Designing a minibinder for an archaeal HD domain protein

Our target is an HD domain-containing protein from Archaea. Its binding site spans helices and loops, mixing hydrophobic patches with charged side chains and exposed backbone.

Target sequence: MLTRERALQILSEVGCSPKIIEHTKAVAQESVRIARQISQSGHKVNTSLVEIGAILHDIGRSHTYGIKHGIEGAQILREKGLEDLTGFAENHLGAGISAEEAERIGLPKKDYLPATLEEKIVTYADNLIRGDEIITFEEAVEELKGELGPDHPSLERFSELREKLRDLGGVD

Starting minibinder, 67 residues: MSRIYRLMSPIERRLLRRGIRAFRAGEFERNRRLFDEVERRFKRRHPEISSNELLNAMVRMQIAGVQ

Modelled complex:
Amino acid sequence: MLTRERALQILSEVGCSPKIIEHTKAVAQESVRIARQISQSGHKVNTSLVEIGAILHDIGRSHTYGIKHGIEGAQILREKGLEDLTGFAENHLGAGISAEEAERIGLPKKDYLPATLEEKIVTYADNLIRGDEIITFEEAVEELKGELGPDHPSLERFSELREKLRDLGGVD
Amino acid sequence: MSRIYRLMSPIERRLLRRGIRAFRAGEFERNRRLFDEVERRFKRRHPEISSNELLNAMVRMQIAGVQ
């Protein structure tokens, strides 16, 4: 299985900046913390997959900082034979976007929603990391509300992610 | 209102909206050039804000759409 060290090396090899690498480490740290709490509460979660998925979720920023960085990240992962990790990259924009939302903004019409528990953990944690600094859930809600608007479905999905993780014992 | 959007100048906000419309119209290279210009102008005035933070906020505003 891919190691943490090899995953970080891959980011460097494809040209991710040190700032991006530090961001993914912060996301991985918070994601693993949540995953461990879920496991301690008696629920199955693949903590190693969570860590590696978090480290690699922004790999597409080696090529673009734009809205396609998730799609391009998934392509890089496929080319490297890491197909089981593509959802961490492709499905992480905001708290996920639906096919209808994607079509309206000019992306291919398909769902970009975190599907597995591991993907949900990473997507949630990513929204708590501003650069390489952790912020509170309340602060993250205010940032997302300001950028997405108070009524955008992705803001509601973020709250639903938190509730699911709370129900599993991963967050307070 | 987005903290990043509050820090944008009127010119940067206009470039952002034009970039979002360009992307929606399939003009991906024009979107890239417009977003690069937003970044260049914004970071000159706010060097303390990383490219990652700025462009992440711009992507979220793009997800919301320009009204």

Every structure and binding outcome here is computed, and none comes from an assay. Each candidate mutates the best design so far and is compared with it. Mutated residues are always the binder's, and the residues they contact are the target's.

Phe28, in the binder's third helix, rests against the target's Lys68. Does F28Y leave the binder holding the target more tightly or more loosely? Neither; predicted binding is about equal. Tyrosine only grazes Lys68 and Gly106, so its hydroxyl seems to add little, and Phe28 stays.

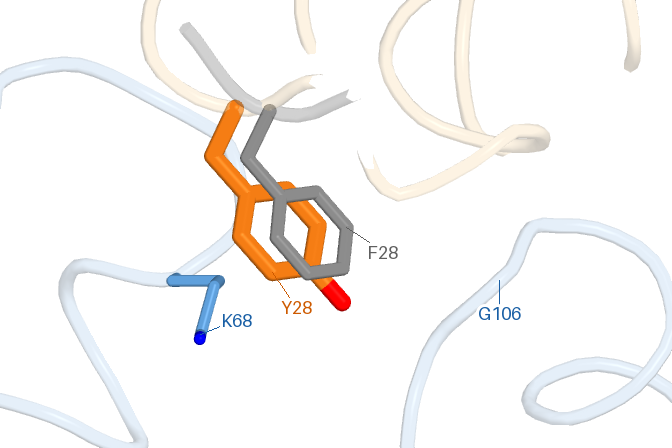
F28Y near target Lys68 and Gly106, with the old side chain gray, the new one orange and target residues blue. Here and below, any dashes link polar atoms that lie close in one sampled model; the discussion ignores those that don't recur across predictions.

Met61, in the fourth helix, lies against Glu147. Is M61Q beneficial? No, it is predicted to be strongly detrimental. Glutamine hydrogen-bonds to Glu147's backbone, but binder Ser2 loses its hydrogen bond to that residue, perhaps a poor exchange.

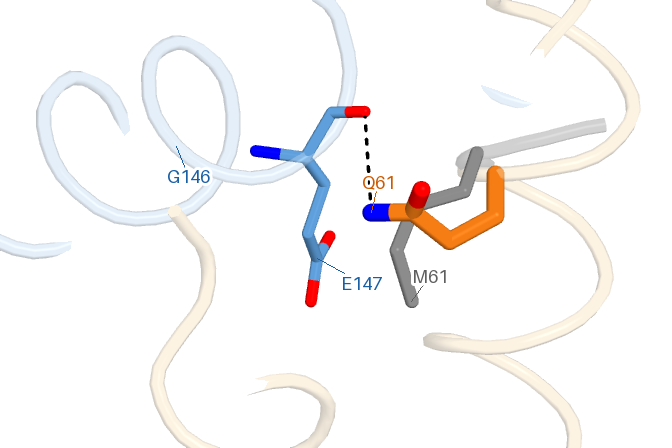
M61Q near target Gly146 and Glu147.

Further along that helix, Ala64 touches Leu148. What's the verdict on A64N? Neutral, with predicted binding essentially unchanged. Asparagine keeps the contact and hydrogen-bonds to Leu148's backbone, which may only repay the cost of shedding water.

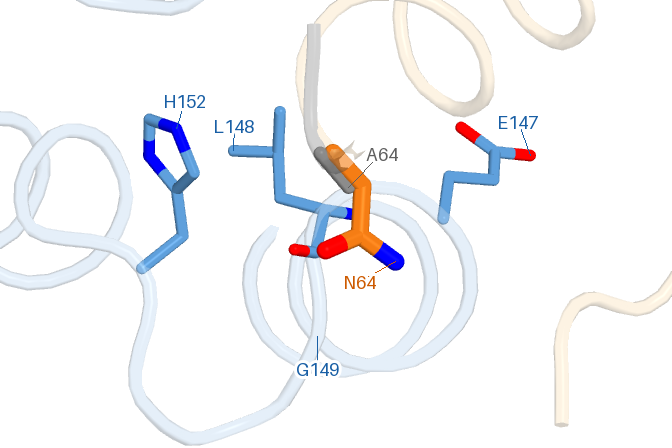
A64N near target Glu147, Leu148 and His152.

Ser51, also in the fourth helix, brushes Tyr65, while Ala64 meets Leu148. Should S51T+A64M be avoided? Yes, predicted binding drops sharply. Threonine finds no steady partner and methionine still touches Leu148, while binder Glu53 nears the like-charged Glu143. Repulsion or bulk may contribute, but neither mutation can be blamed alone.

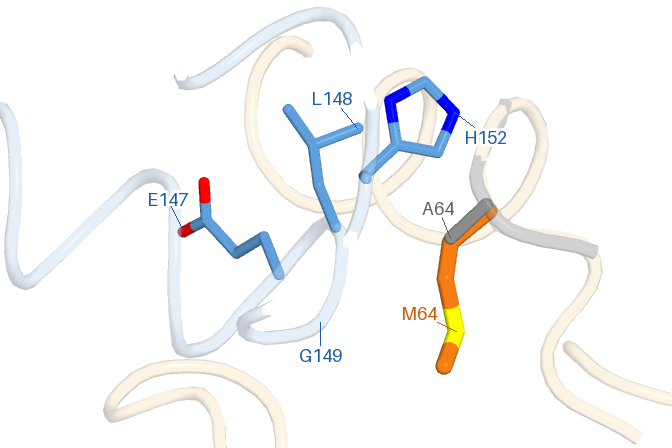
A64M near target Glu147, Leu148 and His152.

Arg60, in the same helix, hydrogen-bonds to Asn127, leans on Leu144 and forms a salt bridge with Glu147. Verdict on R60Y? Detrimental, by prediction. The ring sits against Gly94, Leu144, Glu147 and Leu148, but this packing apparently cannot replace arginine's charge and hydrogen bonding.

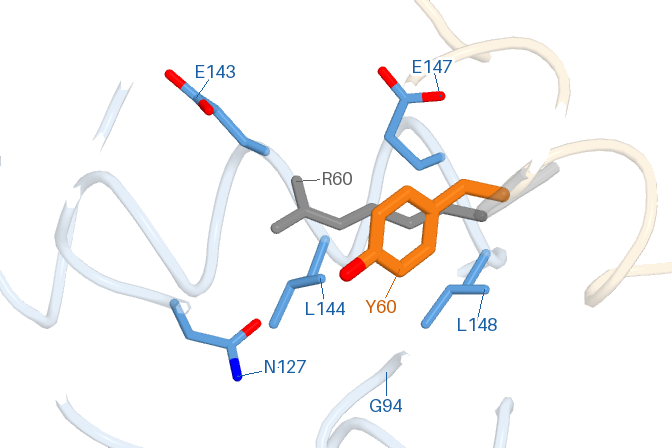
R60Y near target Asn127, Leu144, Glu147 and Leu148.

Met1, in the opening loop, grazes Gly146, and Ala57, in the fourth helix, touches Glu147. Does M1I+A57N leave binding stronger or weaker? Far weaker, as modelled. Isoleucine still grazes Gly146. Asparagine hydrogen-bonds to Glu147, while binder Ser2 loses its own bond there and binder Ile63 leaves Leu93. The Ser2 loss echoes M61Q, though the pair leaves the cause uncertain.

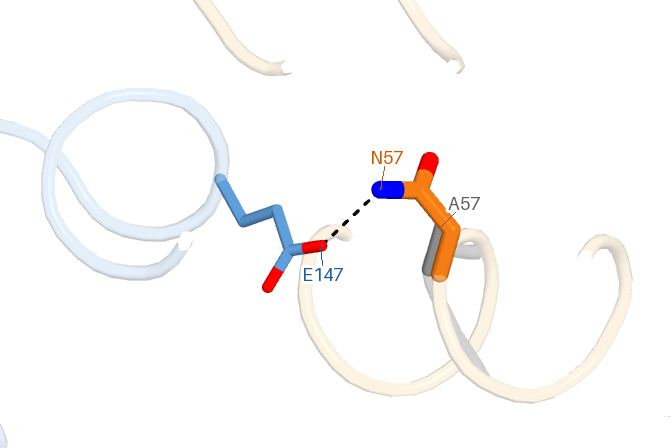
A57N near target Glu147.

Arg3, in the first helix, sits near the like-charged Arg130, and Met61 rests on Glu147. Can R3I+M61L be called beneficial? No, predicted binding weakens. Isoleucine removes the repulsion but has no steady contact, leucine keeps the Glu147 packing, and binder Ile63 loses Leu93. These contacts do not clearly explain the result.

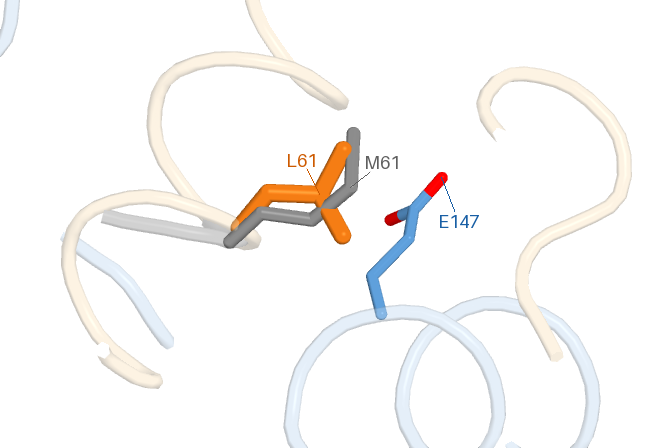
M61L near target Glu147.

Phe23, in the second helix, nestles among Ile67, Lys68, Ile105, Gly106 and Leu107. What's the verdict on F23Y? Unfavourable, with weaker predicted binding. Tyrosine retains only Ile67 and Lys68, and binder Ile63 loses Ile97. The hydroxyl probably fits poorly where the ring sat. The starting design remains the best so far.

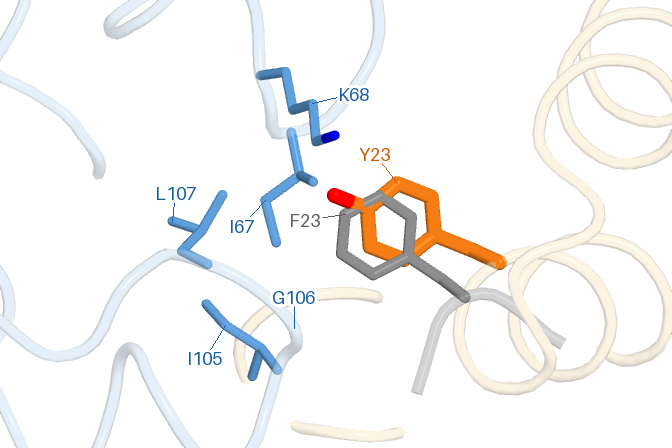
F23Y near target Ile67, Lys68, Ile105 and Leu107.

Arg24, in the second helix, lies against Ile105, and Phe28 against Lys68. Should R24L+F28E be avoided? No, it boosts predicted binding, and both mutations carry forward. Leucine keeps the Ile105 contact and glutamate forms a salt bridge with Lys68, although binder Ile63 loses Leu93. Each seems chemically better matched to its neighbour, but we cannot divide the credit.

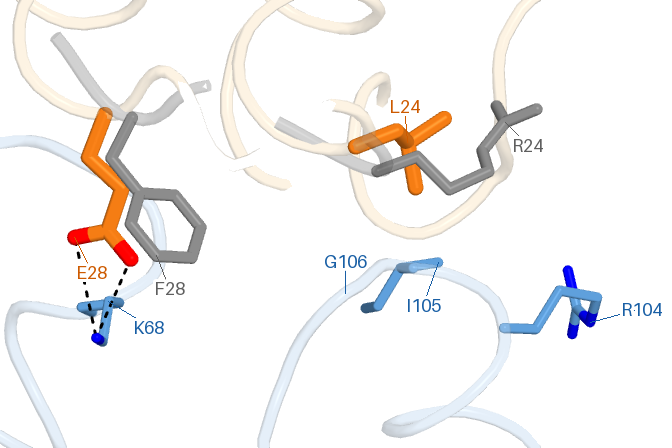
R24L+F28E near target Lys68, Arg104, Ile105 and Gly106.

In the fourth helix, Asn52 now touches Ile20 and hydrogen-bonds to His23, while Ala64 meets Leu148. Verdict on N52D+A64I? Severely detrimental, by prediction. No reliable bound arrangement emerges, so contacts cannot tell us whether the new charge or the branched side chain is responsible.

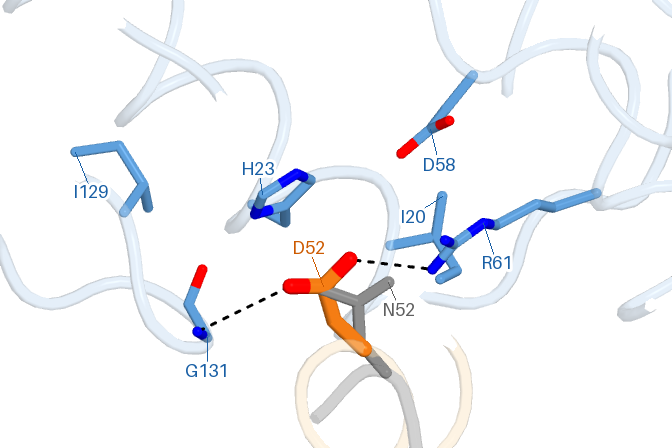
N52D near target Ile20, His23, Asp58 and Arg61.

On that helix, Glu53 forms a salt bridge with Arg130, and Val59 touches Gly66 and Ile67. Does E53Q+V59I help or hurt? Neither; computed binding is about equal. Glutamine stays against Arg130 without the bridge, isoleucine keeps valine's partners, and binder Ile63 regains Leu93. The preserved packing may explain the tie, and neither mutation is kept.

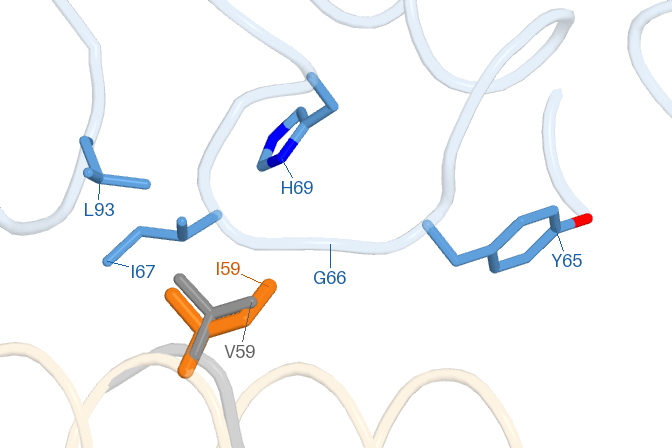
V59I near target Gly66, Ile67 and Leu93.

Met1 brushes Gly146, and Gln62, in the fourth helix, presses against Ile67. Is M1Q+Q62T beneficial? No, predicted binding is far weaker. Position 1 remains marginal, while the shorter threonine scarcely reaches Ile67. Binder Phe23 also loses Gly106, and binder Ile63 loses Ile105. Loosened packing is a plausible cause, though neither mutation is tested alone.

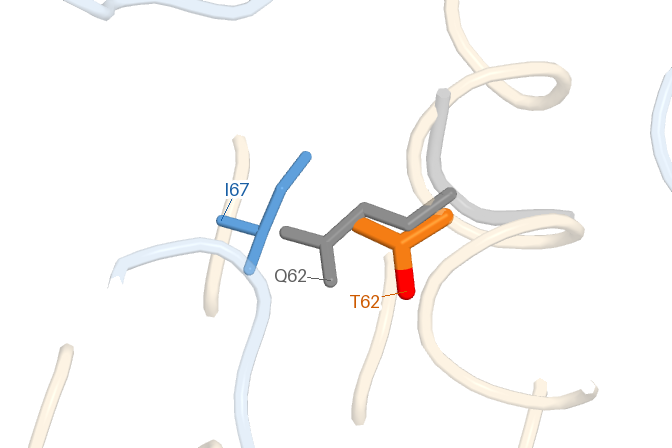
Q62T near target Ile67.

Return to Glu53 and its salt bridge with Arg130. What's the verdict on E53Q alone? Neutral in the prediction, so Glu53 stays. Glutamine still touches Arg130, binder Arg60 gains a bridge to Glu143, and binder Asn56 loses its hydrogen bond to Arg61. The Arg130 bridge looks dispensable, or its loss is offset.

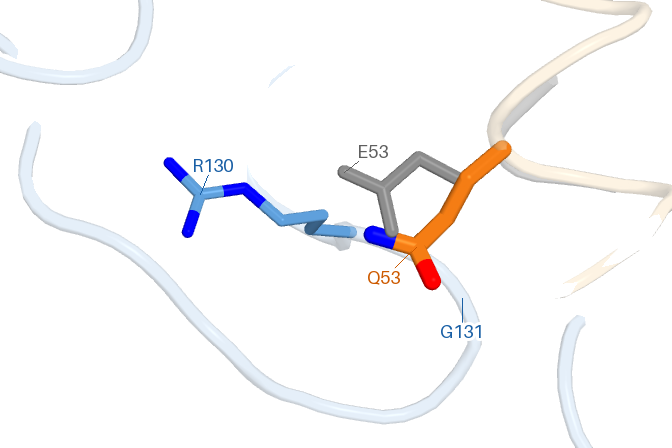
E53Q near target Arg130 and Gly131.

Phe23 still sits among Ile67, Lys68, Ile105, Gly106 and Leu107. Should F23D be avoided? No, predicted binding improves, and this becomes the best design so far. The binder shifts, and aspartate hydrogen-bonds to Thr64 and the backbone of Ile67 and Lys68, while touching Gly66. A carboxylate suits hydroxyl and backbone donors, which probably repays the lost ring. Binder Leu24 moves from Ile105 to Ile67 and Gly106, and binder Glu28 trades its Lys68 bridge for contact with His63.

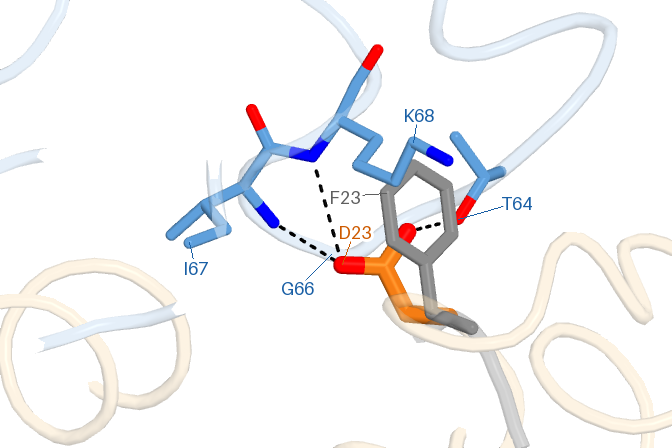
F23D near target Thr64, Gly66, Ile67 and Lys68, with the old binder laid onto the new pose.

Glu39, in the third helix, now forms a salt bridge with Lys19. Verdict on E39W? Detrimental, as computed. Tryptophan makes no lasting target contact, and binder Leu24 loses Ile67. A useful charge pair seems to be surrendered for little return.

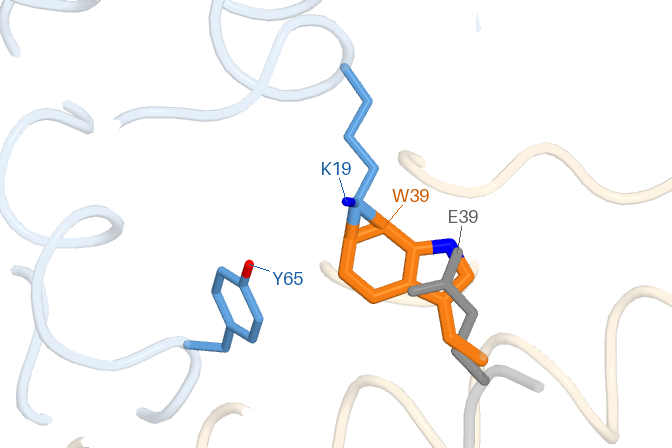
E39W near target Lys19 and Tyr65.

Asp23 hydrogen-bonds to Thr64 and the backbone of Ile67 and Lys68. Does D23S strengthen or weaken binding? It weakens it greatly, the prediction says. Serine merely brushes Ile67, and binder Leu24 loses Ile67 and Gly106, although binder Glu28 recovers its Lys68 bridge. Being small and polar is apparently insufficient without aspartate's reach and charge.

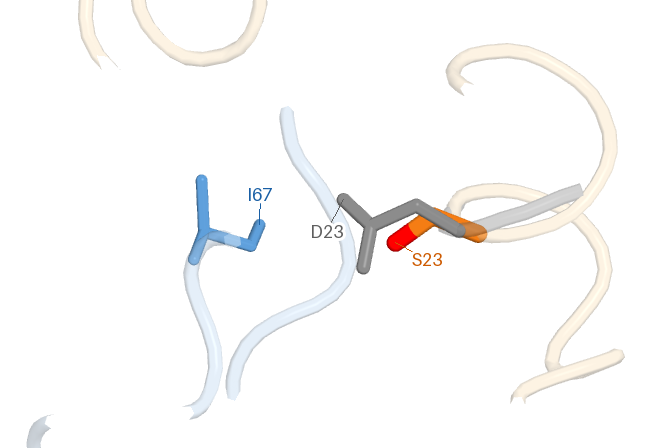
D23S near target Ile67, with the old binder laid onto the new pose.

In the fourth helix, Ser51 now touches Lys19, and Leu55 rests on Arg61 and Tyr65. Can S51Q+L55Y be regarded as beneficial? No, predicted binding falls steeply. Glutamine keeps Lys19, but tyrosine retains only Tyr65. Binder Glu39 loses its Lys19 bridge, and binder Lys43 approaches that same positive charge. Disturbed charge pairing may contribute, with either mutation or both responsible.

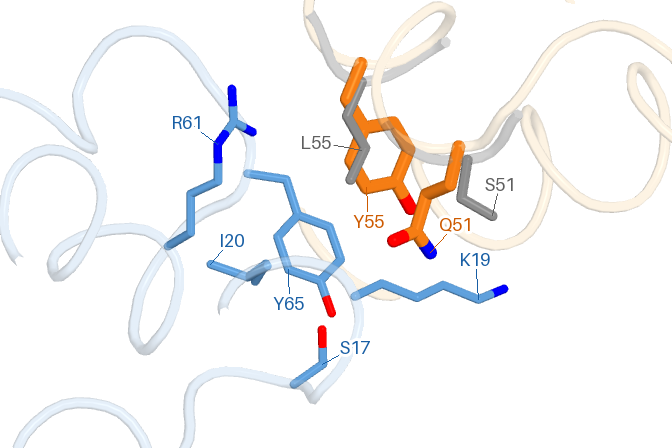
S51Q+L55Y near target Lys19, Ile20, Arg61 and Tyr65.

The best design overall carries F23D+R24L+F28E. It is predicted to bind far better than the start, with a confidently modelled interface.

Final sequence: MSRIYRLMSPIERRLLRRGIRADLAGEEERNRRLFDEVERRFKRRHPEISSNELLNAMVRMQIAGVQ

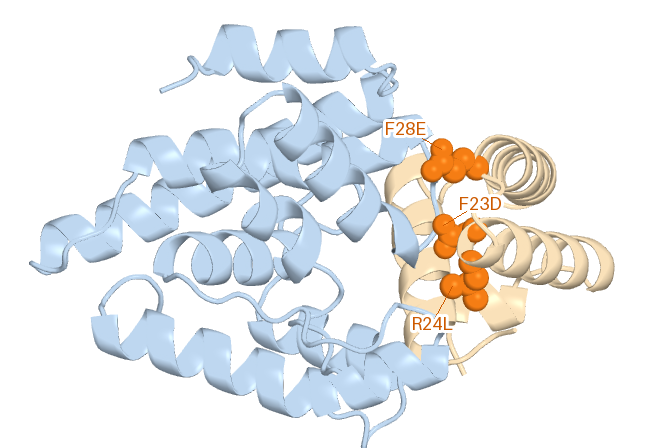
The final complex, with the target pale blue, the binder pale orange and the side chains of F23D+R24L+F28E as orange spheres.

What, then, does this target want? The predictions favor a binder that engages the target's stretch from His63 to Lys68. Aspartate at binder position 23 accepts hydrogen bonds there, supported by binder Asn31, Arg32 and Gln62, while binder Phe35, Leu55 and Val59 supply hydrophobic packing. Leucine at 24 and glutamate at 28 are favored as a pair, although their partners change when the binder shifts.

Elsewhere, the predictions favor complementary charges, with binder Glu39 facing target Lys19 and binder Arg60 facing target Glu147. Binder Ile63 covers the target's hydrophobic Leu93, Ile97 and Leu148. Binder position 53 tolerates glutamine, and 64 tolerates asparagine.

They disfavor replacing the charges at 39 and 60 with the aromatics tried, putting serine or tyrosine at 23, or putting glutamine at 61. Larger hydrophobic residues at 64, tyrosine at 55 and threonine at 62 also deserve caution, though each is seen only alongside another mutation.